# Substitutions in a minibinder against a FecR domain protein

A leucine on a β-strand marked the site on the target, a FecR protein domain-containing protein from Comamonadaceae. The starting 87-residue minibinder met this leucine with both its first strand and its first helix. All structures and effects on binding were computed predictions, and none was measured.

Target: MKITALPLTLALCFATAPLAGLAADASAAPPAAPAEGSATPAKSGTMKQVNGAVSVVDAQGVRRALKPGDAVAVADQVVTGPNGAASLVLRDGTTLMLGPDSQLEIKGFTYDAARQEGNVFLSMLRGTMRMITGLIGKAHPEAVKINTPTSLIGVLGTDFIVQAQGTP

Starting binder: DKSFYLAMVPSNGGRPPSERLKRRLMRFLRDYYEESDDDEDQEEFERAAARFLRRQGFEVWKKDGGINARLKSDPETTVHLSMRRNQ

Folding the sequences together gives this model.
């Protein structure tokens, strides 16, 4: 008798109890992923403020608008429009504030909170950014690298401005 | 958390230093930054930078709130070192 209230249609649905002897693979509906974990498995930081037109271009070249609370990851490019401005905070507390007409790529980010170790690797492709270093940069300033098209060789400090497309 | 930062760029369209020389320059900047208190002024930095750059074989001069330098053995190799306040 194959009508054992096993709804052939529900593939062992929850509605019928006479599923005798079948293991509870009806519990196999996977539990929802942890709420926070499902958002950003490779998250490097979170958008804090977004004014005007601000978007991200991901590693596949897909553009999406950003809003406060959105995650950013390695290989993302954050792009601000002519009236755009944004701030974001990386997992180590590094704060990045982008002015208008700016484009920032997160080239690399690693952070081990238990050891307070990591690397911050940014590329400022155009525009203006203010950076306040987080725990990585405070412990190991050499672990923070910022590339620009204008050949910035180095900077030492905890709060500074990076301009790409700078004039000679 | 200091109220200033130090920056190094090539100057006047010159070539950047070799990687070995860059590392020496960056080590100088790091050591200066770590040793300085928050009250260090720009002129003290410029004097220290000029002294160091001369030891590295550079000719130096003041320019635009910093120290310009060119390598005596290769004058196309240039740097500009500056101290900027966070304001």
């Amino acid at each position: 008798m194959k009508i054992t209230a096993l709804p052939l249609t529900l593939a062992l649905c929850f509605a019928t109890a006479p599923l005798a002897g079948l293991a509870a693979d009806a519990s196999a509906a996977p539990p929802a992923a942890p709420a926070e974990g499902s958002a950003t498995p490779a998250k490097s930081g979170t958008m804090k403020q977004v004014n005007g037109a601000v978007s991200v271009v991901d590693a596949q070249g897909v553009r999406r608008a950003l809003k406060p609370g959105d995650a950013v990851a390695v290989a993302d490019q954050v792009v601000t429009g002519p009236n755009g401005a944004a701030s974001l905070v990386l997992r180590d507390g590094t704060t990045l504030m982008l002015g208008p007409d700016s484009q920032l790529e997160i080239k690399g980010f690693t952070y081990d909170a238990a050891r307070q170790e990591g690397n911050v690797f940014l590329s400022m492709l155009r525009g203006t950014m203010r950076m306040i270093t987080g725990l990585i940069g405070k412990a190991h300033p050499e672990a923070v690298k910022i590339n620009t098209p204008t050949s910035l060789i180095g900077v030492l400090g905890t709060d500074f401005i990076v301009q790409a497309q700078g004039t000679p | 958390d200091k109220s200033f930062y130090l920056a190094m760029v090539p100057s006047n369209g010159g070539r950047p230093p070799s990687e070995r020389l860059k590392r020496r320059l960056m080590r100088f900047l790091r050591d200066y930054y770590e040793e300085s208190d928050d009250d260090e002024d720009q002129e003290e930095f410029e004097r220290a930078a000029a002294r160091f750059l001369r030891r590295q074989g550079f000719e130096v001069w003041k320019k635009d709130g910093g120290i310009n330098a060119r390598l005596k053995s290769d004058p196309e190799t240039t740097v500009h070192l500056s101290m900027r306040r966070n304001q």

Each variant was compared with its parent, the best design up to that point.

1. P10L replaced a proline in the binder's first strand that rested against target Ser151 and Ile153. The variant was predicted to bind far better than the parent and was carried forward. The pose shifted: Leu10 formed a backbone hydrogen bond with target Leu152, and binder Ser11 bonded to target Thr150 and Ser151, while contacts with Ile153 were lost. Proline lacks an amide hydrogen, so its removal probably let the two strands pair further.

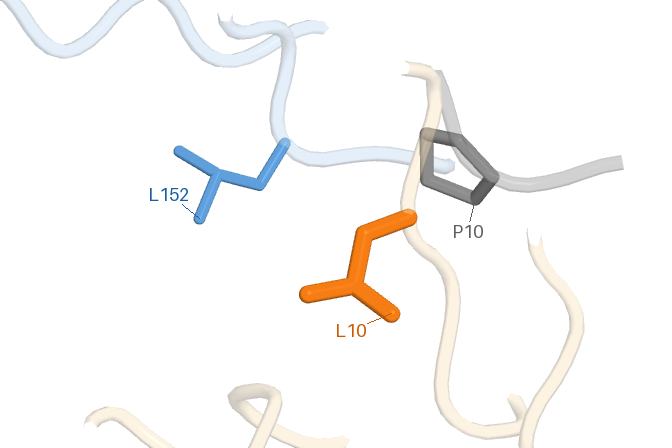
P10L beside target Leu152, with the old binder laid onto the new pose, the old side chain gray, the new one orange and the target residue blue. Throughout, dashed lines are the polar contacts of just the one model drawn; only those that persist from model to model count as bonds in the text.

2. L10F placed an aromatic ring on the residue paired with target Leu152. The substitution was predicted to destabilize the complex. Phe10 kept the backbone bond and added packing against Leu152, but binder Ser11 lost its bond to target Ser151, and binder Met26 lost contact with target Leu156. Accommodating the ring may have disturbed the fit elsewhere.

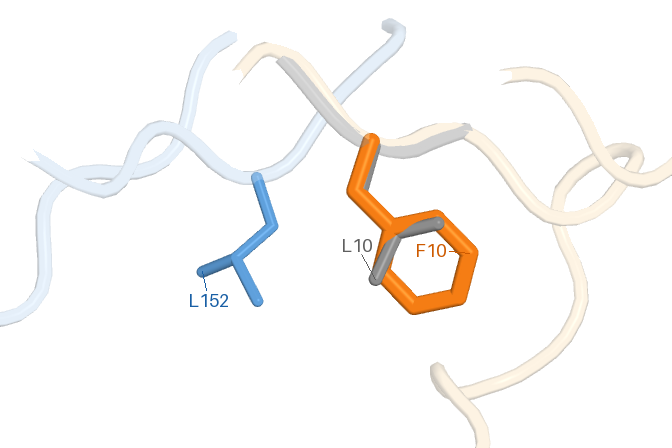
L10F beside target Leu152, with the old binder laid onto the new pose.

3. Y5H, K22G and R30E were made together. Binder Tyr5 had lain against target Val155 and Phe160, Lys22 had bonded to the Glu142 backbone and touched Leu152, and Arg30 had formed a salt bridge with Glu142 and touched Leu156. The modelled interface became far weaker. In a shifted pose, His5 kept its packing and bonded to the target Asp159 backbone, but Gly22 hardly reached Leu152, and Glu30 put a negative charge near Glu142. Repulsion and lost helix packing were plausible causes, though neither was isolated.

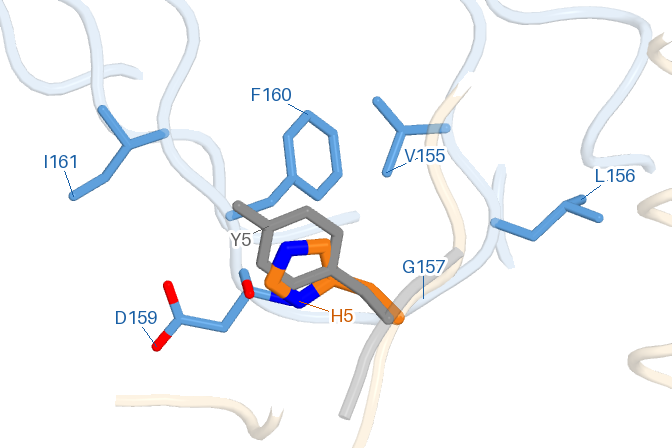
Y5H with target Val155, Asp159, Phe160 and their neighbours.

4. S11N altered the binder serine that hydrogen-bonded to target Ser151 and the Thr150 backbone. For predicted binding, this was a setback. Asn11 made neither bond and only grazed both residues, suggesting that its amide could not adopt the geometry of the serine hydroxyl.

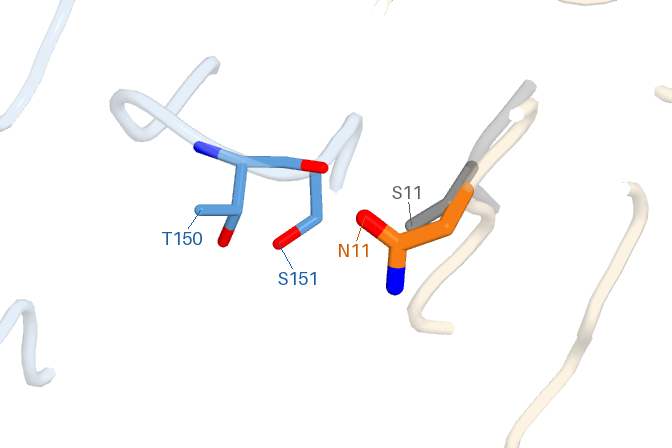
S11N with target Thr150 and Ser151.

5. L6F, L29W and Y33F changed the binder residues around target Leu156. Leu6 had paired with its backbone, Leu29 had touched it, and Tyr33 had covered both it and Gly157. The variant was predicted to bind far worse than the parent. It could not be placed reliably on the target, so its contacts were unknown. Crowding by the larger side chains was one possible explanation.

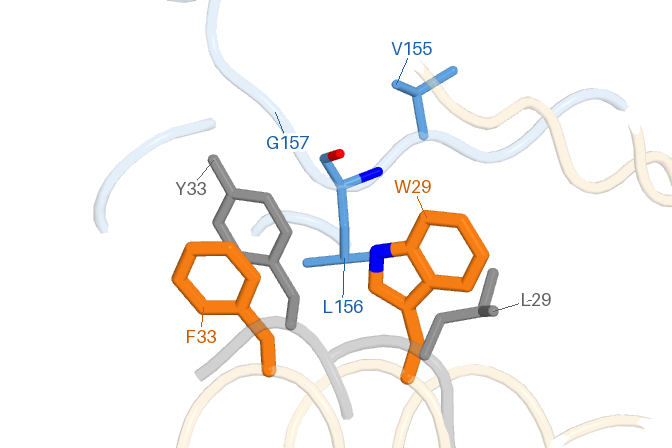
L29W and Y33F near target Val155, Leu156 and Gly157, with the variant laid onto the earlier design's pose.

6. Q87N shortened the binder's last residue, which only brushed target Arg130. The computed stability of the complex was essentially unchanged, and the parent was retained. Asn87 made no persistent target contact, consistent with a terminus that contributed little.

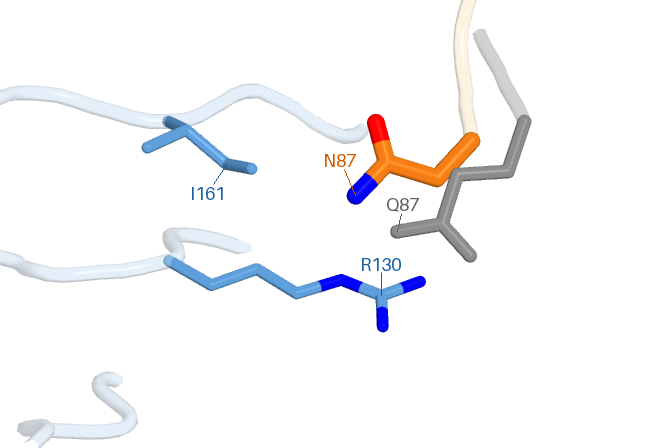
Q87N with target Arg130 and Ile161.

7. Y33M replaced the tyrosine in the binder's first helix that covered target Leu156 and Gly157. The predicted interface became far weaker. Met33 reached Leu156 but not Gly157, and binder Met8 lost its packing against target Gly154. Glycine leaves the backbone exposed, and a flat ring probably covered that surface better than a flexible chain.

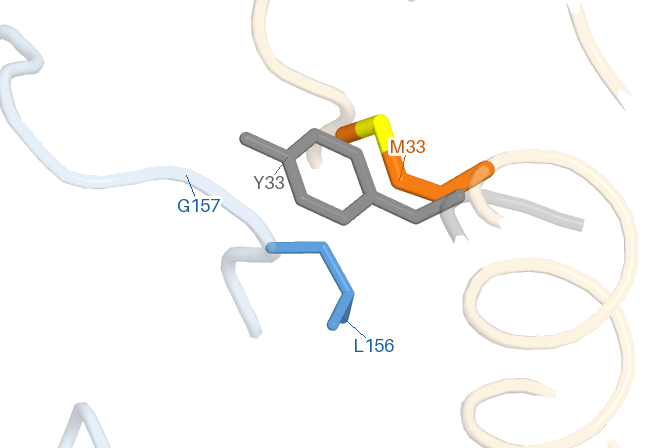
Y33M with target Leu156 and Gly157.

8. D1Y, A7I and M8Y were combined near the binder's amino terminus. Asp1 had touched target Thr158, Ala7 had grazed Gly154 and Val155, and Met8 had packed against Gly154 and paired with its backbone. The combination was predicted to be a large setback. No dependable binding pose emerged. Added bulk may have obstructed strand pairing, but no single substitution could be blamed.

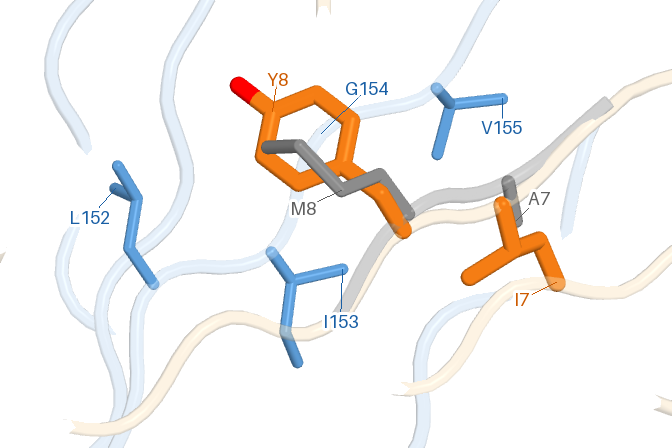
M8Y and A7I with target Leu152, Ile153, Gly154 and Val155.

9. K22Y replaced a lysine in the binder's first helix that bonded to the target Glu142 backbone and touched Leu152, close to the like charge of Lys145. The variant outperformed the parent in predicted binding and was carried forward. Tyr22 bonded to the backbones of target Glu142 and Val144 and lay against Glu142, Lys145 and Leu152. Binder Met26 and Arg30 gained packing with target Glu142 and Pro141, respectively, although Met8 packing and the Ser11 bond to Ser151 were lost. Tyrosine likely relieved repulsion while supplying a broader surface and a hydrogen-bonding tip.

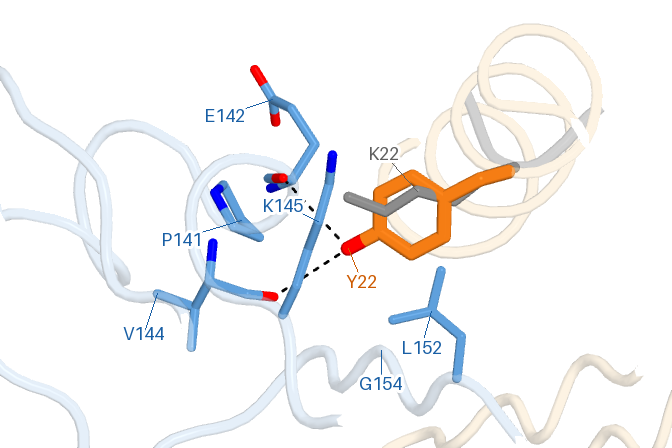
K22Y with target Glu142, Val144, Lys145, Leu152 and nearby residues.

10. M8A, Q42D and H80R were introduced together. Binder Met8 had paired with the target Gly154 backbone, whereas Gln42 in the second helix and His80 in the fourth strand had no lasting target contact. The set was predicted to stabilize the complex, and all three were carried forward. Ala8 kept the backbone bond, while Asp42 and Arg80 stayed off the interface. Binder Val9 gained packing with target Ile153, as did Tyr22 with Gly154, while Arg30 left Pro141. A smaller residue 8 may have let its neighbours settle closer, though its effect was not isolated.

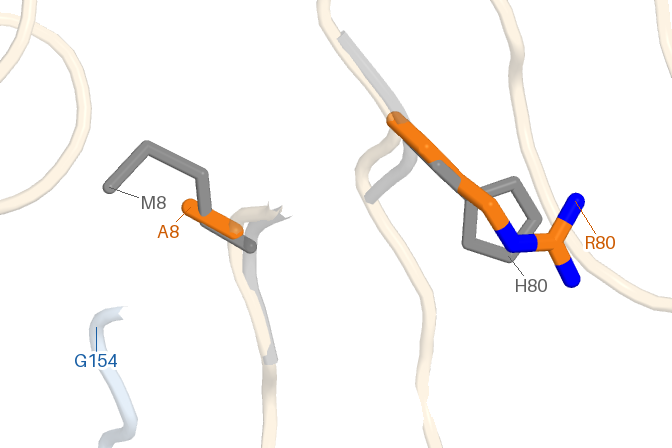
M8A and H80R, with target Gly154.

11. L10V, Y33F and T77P altered three parts of the binder. Leu10 had paired with target Leu152, Tyr33 had covered Leu156 and Gly157, and Thr77 in the fourth strand had no regular target partner. The modelled interface became far weaker. The pose shifted, Val10 and Phe33 scarcely reached Leu152 and Leu156, respectively, and binder Tyr22 lost its bond to target Glu142. Branching at residue 10, the missing hydroxyl or a proline distorting the sheet could each have contributed.

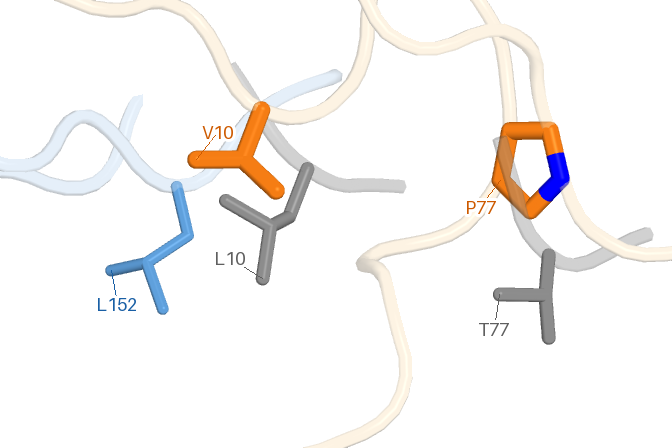
L10V and T77P, with target Leu152.

12. Y33V put a short, branched side chain in place of the binder ring over target Leu156 and Gly157. It was a predicted setback. Val33 made only marginal contact with Leu156 and none with Gly157, again suggesting that this patch needed the reach and breadth of tyrosine.

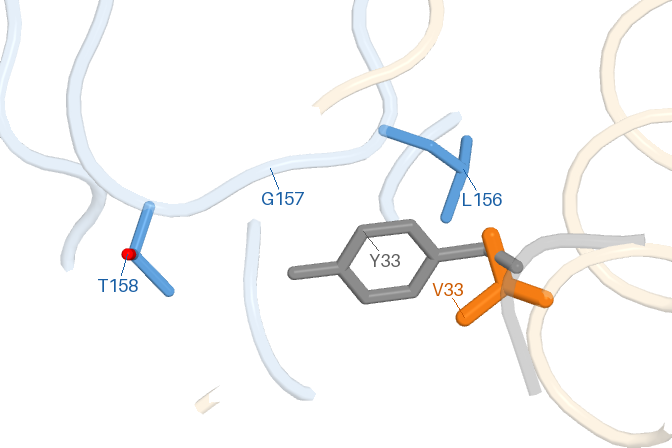
Y33V with target Leu156, Gly157 and Thr158.

13. L6V, V9Y and S11H lay along the binder's first strand, where Leu6 had paired with target Leu156, Val9 had touched Ile153, and Ser11 had bonded to the Thr150 backbone. The variant roughly matched the parent in predicted binding and was not adopted. All three interactions persisted, Val6 added packing against Leu156, and binder Arg30 regained target Pro141. These side chains may have been tolerated because the strand pairing survived.

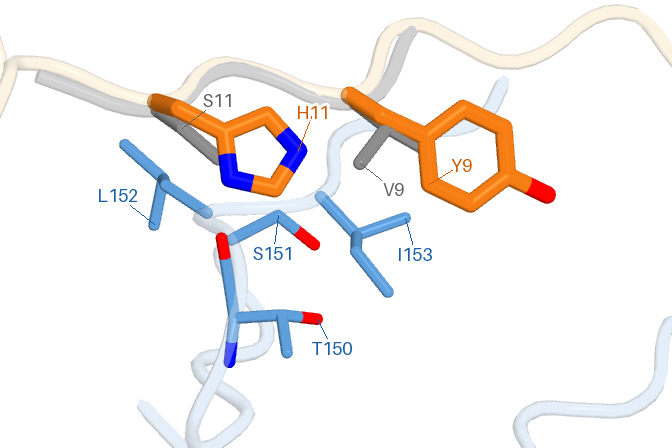
V9Y and S11H with target Thr150, Ser151, Leu152 and Ile153.

14. G13K added a charged side chain at a binder loop position with no sustained target contact. It left the predicted complex about as stable as before, and the parent was kept. Binder Asp1 gained contact with target Thr158, but Lys13 found no partner, probably lying too far from the target to matter.

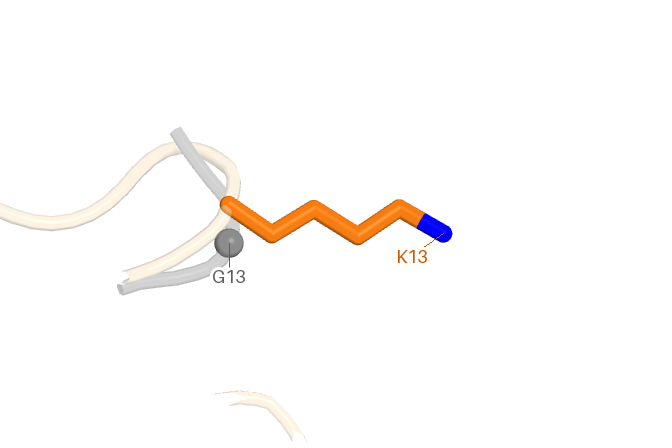
G13K, with the old binder laid onto the new pose and no target residue close enough to be drawn.

15. A8I enlarged the binder residue paired with target Gly154. The computed interface became weaker. Ile8 retained the backbone bond, but binder Val9 lost contact with target Ile153, and Tyr22 lost its bond to Glu142. The branched side chain probably hindered the close approach that alanine allowed.

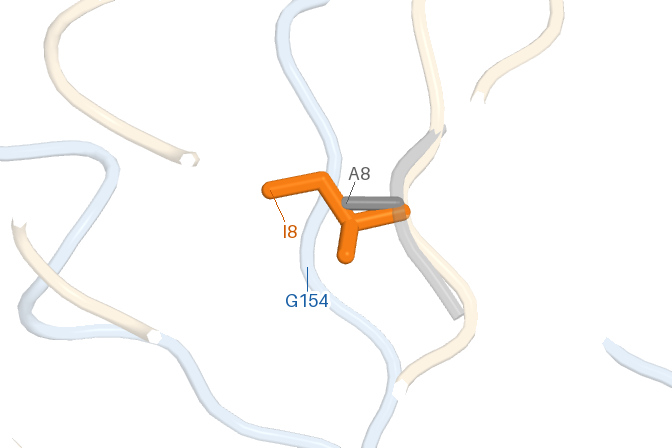
A8I with target Gly154.

The best design was variant 10, which carried M8A, P10L, K22Y, Q42D and H80R. It was predicted to bind far better than the starting binder, with a confidently modelled interface.

Final binder: DKSFYLAAVLSNGGRPPSERLYRRLMRFLRDYYEESDDDEDDEEFERAAARFLRRQGFEVWKKDGGINARLKSDPETTVRLSMRRNQ

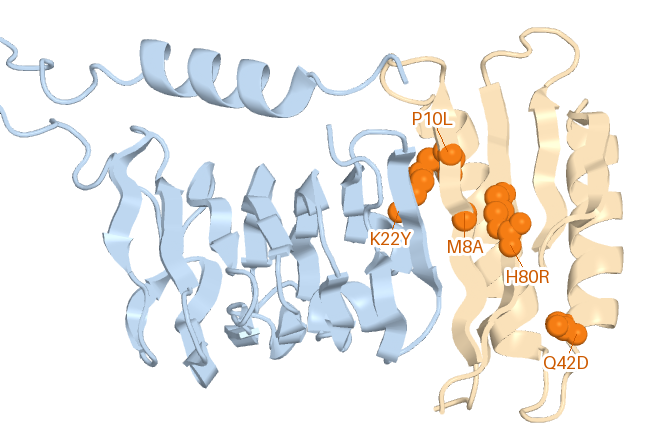
The whole final complex, with the target pale blue, the binder pale orange and side chains that differ from the start as orange spheres.

Overall, the predictions favored a binder strand whose residues 6, 8 and 10 paired with the backbones of target Leu156, Gly154 and Leu152. Leucine served better than proline or phenylalanine at position 10, and alanine better than isoleucine at position 8. Position 11 appeared to need a hydrogen bond to the target Thr150 backbone, which serine and histidine made but asparagine did not. Binder Tyr5 added packing against target Val155 and Phe160.

On the binder's first helix, the predictions favored tyrosine at position 22, bonded to the target Glu142 and Val144 backbones, and at position 33, covering Leu156 and Gly157. Binder Met26, Leu29 and Arg30 surrounded target Leu156, while Glu19 and Arg30 formed salt bridges with target Lys145 and Glu142, respectively. The predictions argued against proline at position 10 and against removing the ring at position 33. Less directly, the combined variants argued against negative charge facing target Glu142 and extra bulk around Leu156.